The target is uracil-DNA glycosylase from Streptococcus agalactiae serotype III: MKHSSWHDLIKRELPNHYYNKINTFMDAVYESGIVYPPRDKVFNAIQITPLENVKVVIIGQDPYHGPQQAQGLSFSVPDNLPAPPSLQNILKELAEDIGSRSHHDLTSWAQQGVLLLNACLTVPEHQANGHAGLIWEPFTDAVIKVVNQKETPVVFILWGGYARKKKSLIDNPIHHIIESPHPSPLSAYRGFFGSRPFSRTNHFLEEEGINEIDWLN

The starting binder is a nanobody: QVQLVESGGGLVQPGGSLRLSCAASGFGFDDYDMNWVRQPPGKGLEWVSGIDEDGDPTVYADSVEGRFTIIRDNDKKMVYLQMTSLKTEDTAVYYCAKDLGADEFGDDTDFEHEGQGTQVTVSS

The two are predicted to dock like this:
Amino acid sequence: MKHSSWHDLIKRELPNHYYNKINTFMDAVYESGIVYPPRDKVFNAIQITPLENVKVVIIGQDPYHGPQQAQGLSFSVPDNLPAPPSLQNILKELAEDIGSRSHHDLTSWAQQGVLLLNACLTVPEHQANGHAGLIWEPFTDAVIKVVNQKETPVVFILWGGYARKKKSLIDNPIHHIIESPHPSPLSAYRGFFGSRPFSRTNHFLEEEGINEIDWLN
Amino acid sequence: QVQLVESGGGLVQPGGSLRLSCAASGFGFDDYDMNWVRQPPGKGLEWVSGIDEDGDPTVYADSVEGRFTIIRDNDKKMVYLQMTSLKTEDTAVYYCAKDLGADEFGDDTDFEHEGQGTQVTVSS
Repeated sequence: MKHSSWHDLIKRELPNHYYNKINTFMDAVYESGIVYPPRDKVFNAIQITPLENVKVVIIGQDPYHGPQQAQGLSFSVPDNLPAPPSLQNILKELAEDIGSRSHHDLTSWAQQGVLLLNACLTVPEHQANGHAGLIWEPFTDAVIKVVNQKETPVVFILWGGYARKKKSLIDNPIHHIIESPHPSPLSAYRGFFGSRPFSRTNHFLEEEGINEIDWLN
Repeated sequence: QVQLVESGGGLVQPGGSLRLSCAASGFGFDDYDMNWVRQPPGKGLEWVSGIDEDGDPTVYADSVEGRFTIIRDNDKKMVYLQMTSLKTEDTAVYYCAKDLGADEFGDDTDFEHEGQGTQVTVSS
């Protein structure tokens, strides 16, 4: 992470010595128990998607807490695992919006400029939200602020109330915000299904002269 | 204080039926969507079914659709899971879980549960 396009810009948005606090926290929790994602994947979203390549941001809350699920990209699981309920609904809406995609792994979206960022980057095994509010939110808010400062337009896809609260960090008018209820099983029927976020994102990118996302890849 | 008490589990043969119950107290039950989640042996929680605060819609995981029915009774503060055509793969501890409402629920992809759960074992 120290040599990424993100490092110095995120540091400017943080209190002094905050990277040291993060490293101390990670040393403690990974030594004392089973924590997801694997430590080398904690920063996967910003490592796979350099700042200059960011076109789209999708915000999740915390990593999946079961074995082998979390890989450092929000909503994504390896292809050999069943899609969790929200990912199933994301893929169902994608199928209605643009076309069918069989892959559960969302790495190709990240490689194309979709920042798949959780607000909390670690979770203890089987303890949903177990690290929420401890260390990560100032860091991931700083990531959002850095994207907000870009001089090129970015689409922010905000699913659900938690992600929609991040709107206060997205005040640069060149960016576009797409909001809906969350893709979770019940909330999806309250407006996620039919929201067409994938084609709406590509429409905005095309209007701005930015290469579209191949959501089916 | 939120309390969710699951019951009705047991040992059943494949193809059998069970009805799980969840008694809720300590919160405005009528204001929340309710879910059933389960934990198979040696695995994490997986979502099974959900029901809207008004009783409609109901939604189901693909693996149980057509076999399980979720029901709520707001007057009694109860949620039920009627299970039929049970398979060995349905063996798990079953929990009911409170949801925060449509938008707030969506921010937590993992469901909050408070109770001890009820064991369902499907075995010949």

Numbering is sequential along each chain, not by an antibody scheme. The site on the target takes in the Gln61–His65 loop, Pro85 and Ser86, the loop around Asn129, Arg164, and the stretch from His182 to Arg190. All structures and outcomes here are computed: a prediction, not an assay, judges each swap.

The first round tries Gly50→Met/Gly106→Tyr. Gly50 grazes target Leu186, and the Gly106 backbone hydrogen-bonds to target His182. Following these swaps, the binder is predicted to bind more weakly, so the start remains the reference. The variant cannot be placed reliably; perhaps one of the large side chains lacks room.

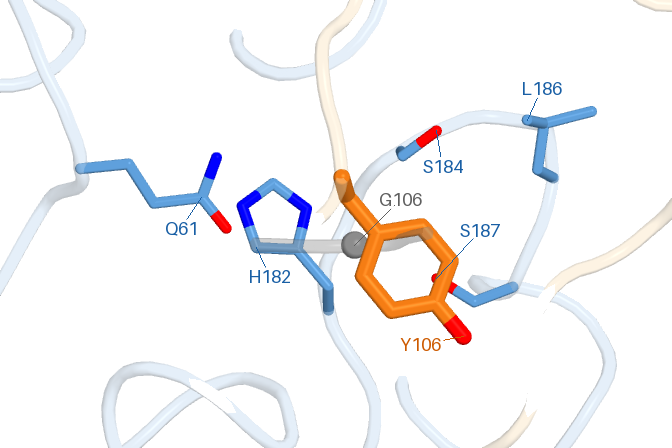
Gly106→Tyr, with the old residue gray, the new one orange, and target Gln61, His182, Ser184, Leu186 and Ser187 blue. Here and below, any dashes link polar atoms that lie close in one sampled model; the discussion ignores those that don't recur across predictions.

Next comes Val59→Leu/Gly101→Ile/Asp110→Glu. Val59 rests against target Pro185, Leu186 and Tyr189, Gly101 brushes target Arg190, and Asp110 lies on target Ala128, near the like charge of target Asp62. This form is predicted to grip less tightly and is dropped. Its pose is uncertain, and no single swap can be blamed.

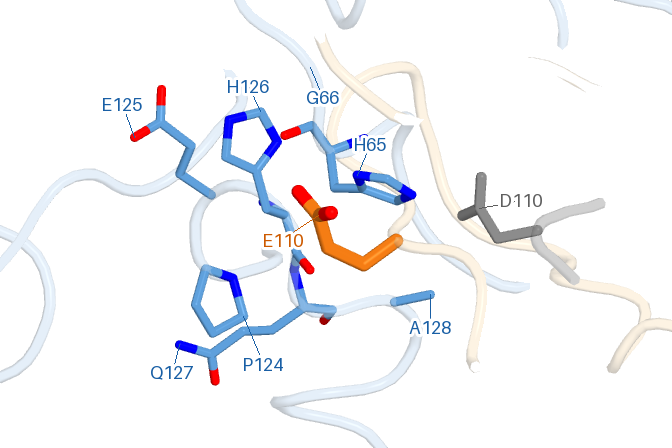
Asp110→Glu laid onto the earlier pose, near target His65, His126 and Ala128.

Round three, Gly106→Ser/Asp110→Ser, changes the residues beside target His182 and Asp62. If the binder takes on both, its predicted engagement is enhanced, and this becomes the reference. Ser106 keeps the backbone bond, while Ser110 makes no lasting contact. Relief of repulsion from target Asp62 is a plausible reason, though neither swap is tested alone.

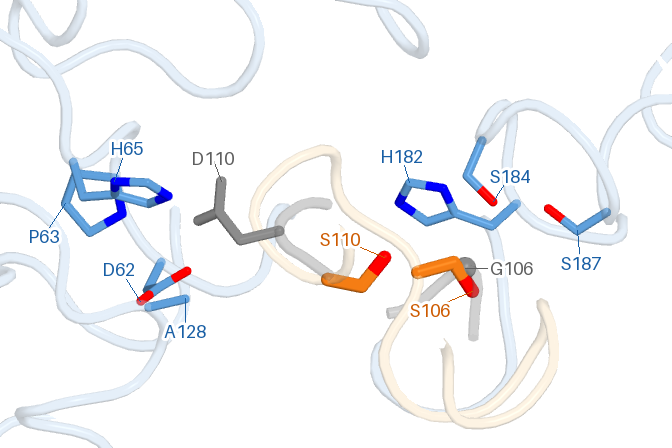
Gly106→Ser/Asp110→Ser with target Asp62, Ala128, His182 and Ser184.

In Pro57→Asp/Ala102→Val/Glu104→Val, the old residues respectively graze Leu186, lean on Ser187 and pair with Lys165 of the target. Following these swaps, predicted binding is far weaker, and the reference stands. No dependable pose emerges. Losing the salt bridge, or putting a charge beside a leucine, could contribute.

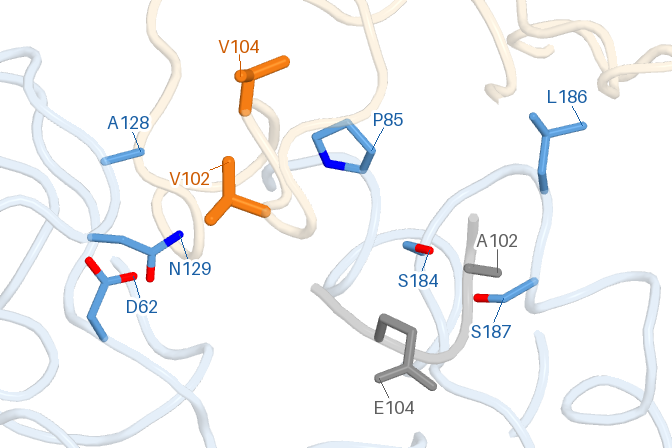
Ala102→Val/Glu104→Val laid onto the earlier pose, with target Asp62, Pro85, Asn129, Leu186 and Ser187.

Round five tries Val59→Gln/Ser106→His/Phe111→Ser. Val59 sits on the target's Pro185–Leu186–Tyr189 patch, Ser106 bonds to target His182, and Phe111 just reaches target Pro185. This form is computed to grip far less tightly and is discarded. Its placement is unresolved, but glutamine may suit the nonpolar patch poorly, and histidine, like tyrosine, may crowd position 106.

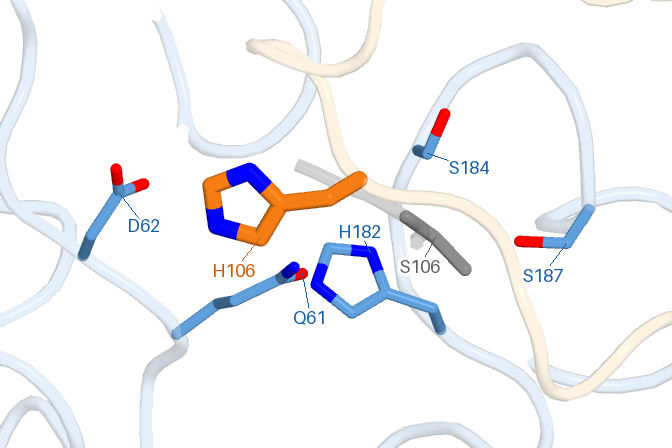
Ser106→His with target Gln61, Asp62, His182, Ser184 and Ser187.

Glu112→Asp shortens a side chain that has no persistent partner on the target. If the binder takes it on, engagement is expected to be impaired, so glutamate stays. The variant has no trustworthy pose, and the contacts do not explain the loss.

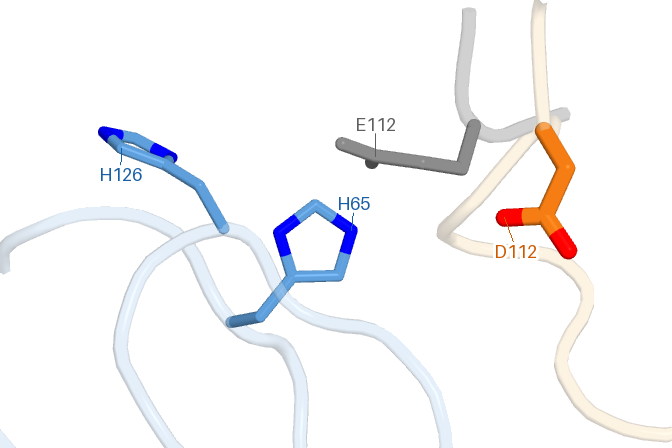
Glu112→Asp with target His65 and His126.

Round seven brings Pro57→Ile/Phe105→Gly/Ser110→Asn. Pro57 skims target Leu186; the other two have no regular contact. Following these swaps, the binder is predicted to bind more strongly and becomes the reference. Ile57 lies against target Tyr189, Gly105 lightly meets target His182, Ser184 and Ser187, and Asn110 nestles against target Asn129 with a hydrogen bond. The binder's Gly42 backbone bonds to target His126, and binder Glu53 replaces Asp52 as a partner of target Arg190. Added nonpolar packing and a neutral hydrogen-bonding amide may both help.

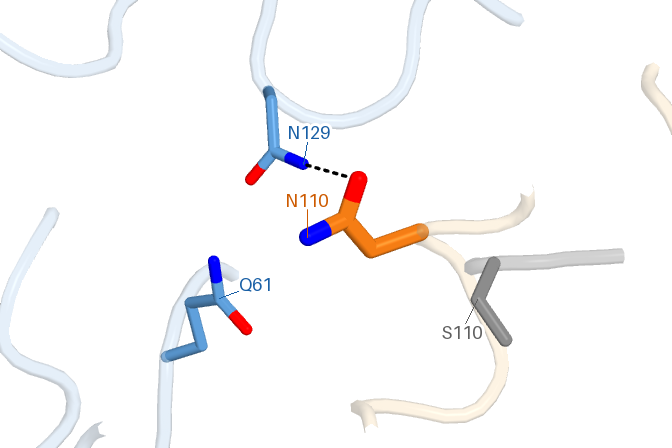
Ser110→Asn with target Gln61 and Asn129.

Asp52→Ser removes an acid that now only brushes target Leu186 and Arg190. The Ser52 form is modelled to grip about as tightly, and the reference is unchanged. Serine makes the same light contacts, while binder Ile57 gains packing with target Leu186 and binder Asn110 loses its packing with target Asn129. The charge seems dispensable here.

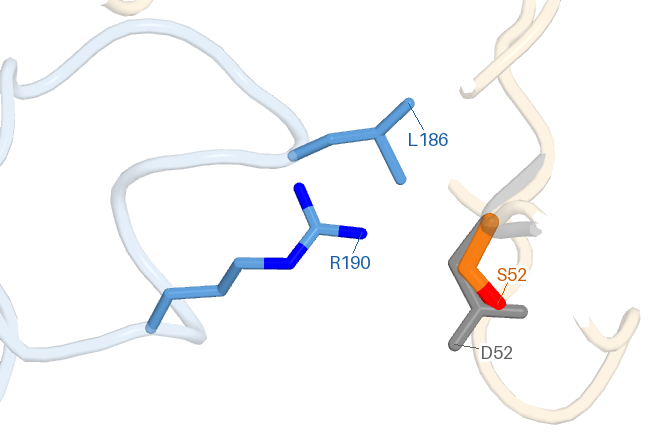
Asp52→Ser with target Leu186 and Arg190.

Asp108→Pro replaces a residue that sits against target Pro85 and Ser86, hydrogen-bonding to that serine's side chain and backbone. With this swap, predicted engagement is impaired, and it is set aside. Pro108 meets target Pro185, and binder Asp107 picks up a bond to target Ser86 but leaves target Gln61. Binder Thr109 trades packing against target His65 for a backbone bond. In this setting, the gains apparently fail to repay the lost bonds.

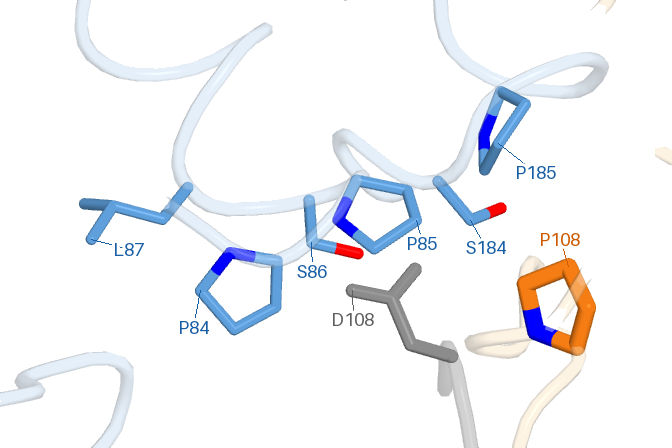
Asp108→Pro with target Pro85, Ser86, Ser184 and Pro185.

Round ten combines Glu104→Asp/Asp108→Pro/Thr109→Val. Glu104 now only skirts target Gly160, Gly161 and His182, and Asp108 holds target Ser86. Thr109 bonds to the target's Asp62 and rests on its Tyr64 and His65. Following these swaps, predicted binding is stronger, and all three enter the reference.

Asp104 forms a salt bridge with the target's Arg164, touches its Pro181 and makes a backbone bond to its Ser187. Pro108 fits against target Pro85, Ser184 and Pro185, and Val109 against target Tyr64, with a backbone bond to His65 beside it. Binder Asp107 moves from target Gln61 to Ser86 and His182. Since proline alone loses ground, the gain probably depends on one or both companion swaps.

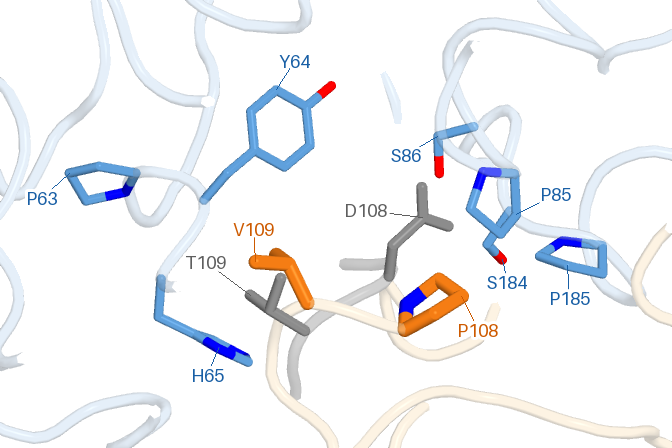
Asp108→Pro/Thr109→Val with target Tyr64, His65, Pro85, Ser86 and Pro185.

Next is Gly28→Thr/Glu53→Pro/Val109→Gly. Gly28 has no stable contact, Glu53 pairs with target Arg190, and Val109 leans on target Tyr64. This form is predicted to grip less tightly and is not kept. Thr28 remains unengaged, Pro53 only grazes the arginine, and Gly109 just reaches target His65 and Ala128. Binder Glu112 also loses a bond to target Asn129. The missing salt bridge or packing could each matter.

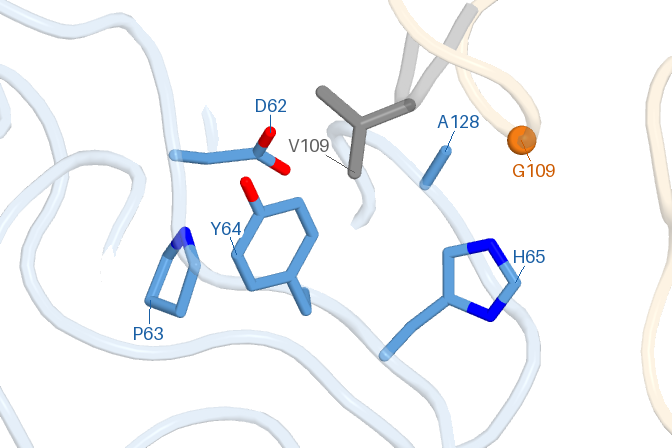
Val109→Gly with target Asp62, Tyr64, His65 and Ala128.

Round twelve isolates Val109→Gly, removing the side chain that meets target Tyr64. If the binder takes this on, its computed engagement is greatly impaired, so valine stays. The backbone bond to target His65 survives, but the tyrosine packing goes, as do binder Asp104's links to target Arg164 and Ser187. New contacts with target Arg190 and Asp62 do not compensate. Valine probably both covers the aromatic ring and steadies the loop.

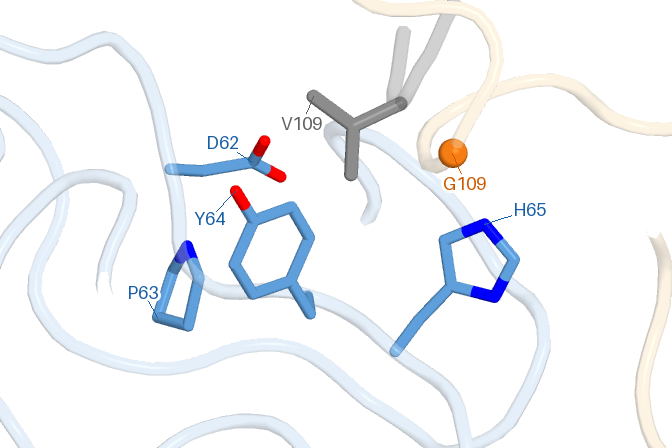
Val109→Gly with target Asp62, Pro63, Tyr64 and His65.

In Gly55→Ser/Glu112→Val, Gly55 has no consistent partner and Glu112 hydrogen-bonds to target Asn129. Following the pair, binding is predicted to be weaker, and the reference holds. Neither new residue keeps contact, and binder Asp104 and Ser106 lose polar links to the target. Given the aspartate result, glutamate at 112 may help position the loop, although Ser55 could share the blame.

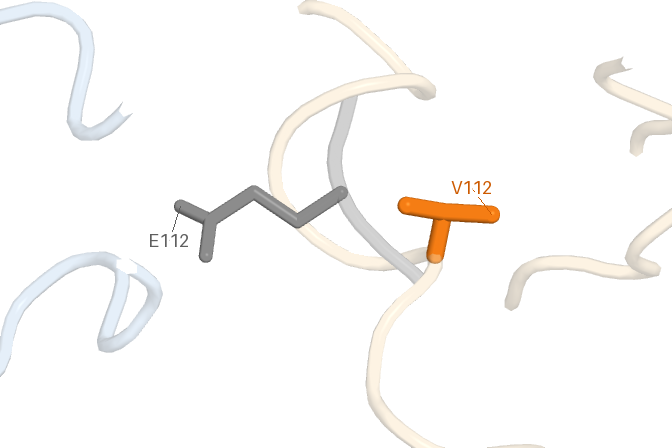
Glu112→Val, with the old binder laid onto the new pose and no target residue near enough to draw.

Thr58→Ile alters a residue with no sustained target contact. The Ile58 form is predicted to grip more tightly and becomes the reference. Isoleucine finds no partner either. Elsewhere, binder Ala102 settles against target Arg190 and binder Asn110 bonds to target Asp62, while binder Asp104 loses its bond to target Ser187. The effect looks indirect, and the contacts do not show how it arises.

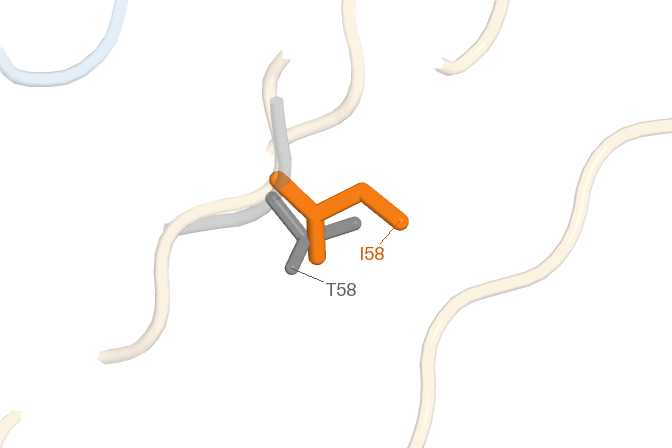
Thr58→Ile, with no target residue near enough to draw.

Ala102→Pro changes the residue now resting on target Arg190. If the binder takes it on, engagement is expected to be roughly preserved, and the reference keeps alanine. Proline holds no contact, which suggests this packing contributes little.

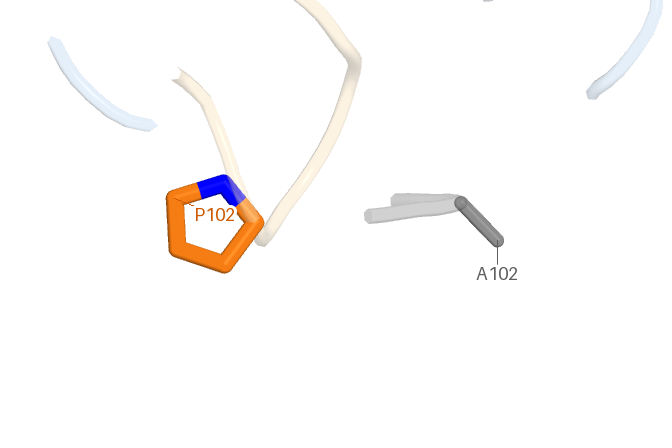
Ala102→Pro, with the old binder laid onto the new pose and no target residue in range.

Round sixteen tries Ala102→Pro/Val109→Gly/Glu112→Val, at residues touching target Arg190, Tyr64 and Asn129 respectively. Following these swaps, predicted binding is far weaker, and none is retained. Pro102 does meet the arginine here, and Val112 lies on target Ala128. Gly109, however, keeps only its backbone bond to target His65, and binder Asn110 loses its bonds to target Asn129. The glycine, so costly alone, probably accounts for much of the loss.

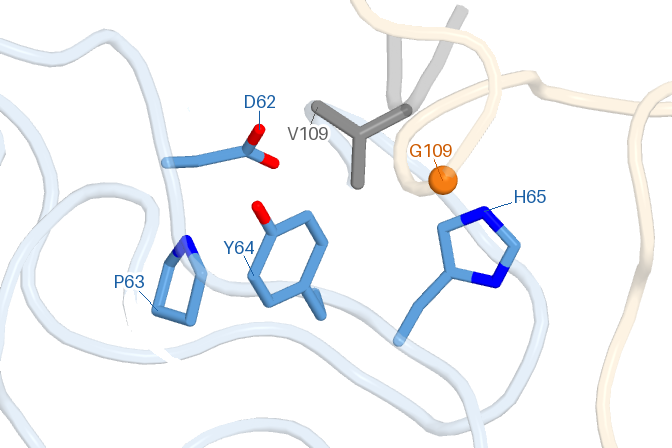
Val109→Gly beside target Asp62, Pro63, Tyr64 and His65.

The best design is the reference from round fourteen, carrying Pro57→Ile/Thr58→Ile/Glu104→Asp/Phe105→Gly/Gly106→Ser/Asp108→Pro/Thr109→Val/Asp110→Asn. It is predicted to bind far more strongly than the start, with a confidently modelled interface.

Its sequence is: QVQLVESGGGLVQPGGSLRLSCAASGFGFDDYDMNWVRQPPGKGLEWVSGIDEDGDIIVYADSVEGRFTIIRDNDKKMVYLQMTSLKTEDTAVYYCAKDLGADDGSDPVNFEHEGQGTQVTVSS

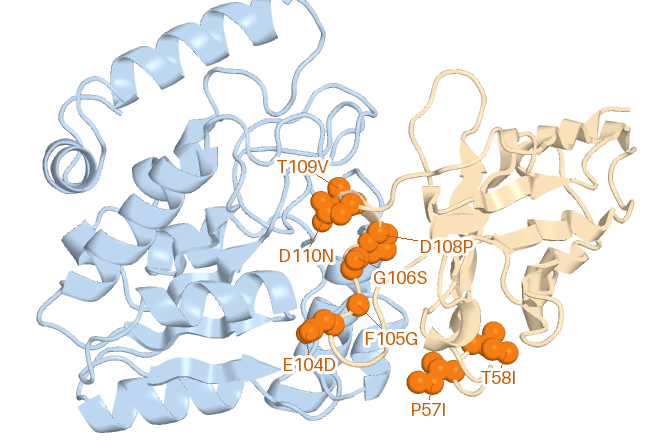
The whole final complex, target pale blue and binder pale orange, with side chains that differ from the start as orange spheres.

The predictions favor nonpolar cover for the target's Pro85, Pro185, Leu186 and Tyr189, supplied by binder Trp47, Ile57, Val59 and Pro108, with the binder's acidic Asp33 and Glu53 facing target Arg190. The clearest single preference is binder Val109 against target Tyr64. Around it they favor polar partners: binder Ser106 bonding through its backbone to target Ser184, Asp107 to target Ser86, neutral Asn110 to target Asp62 and Asn129, and Glu112 to that same asparagine.

On the binder, Ile58 helps without steady contact, Pro108 succeeds only in the company of Asp104 and Val109, and Ser52 and Pro102 are each tolerated. The predictions argue most directly against glycine at 109 and against shortening Glu112. More tentatively, since these swaps come in groups, they disfavor bulky rings at 106, an acid at 110, valine at 104 or 112, and polar side chains at 57 or 59.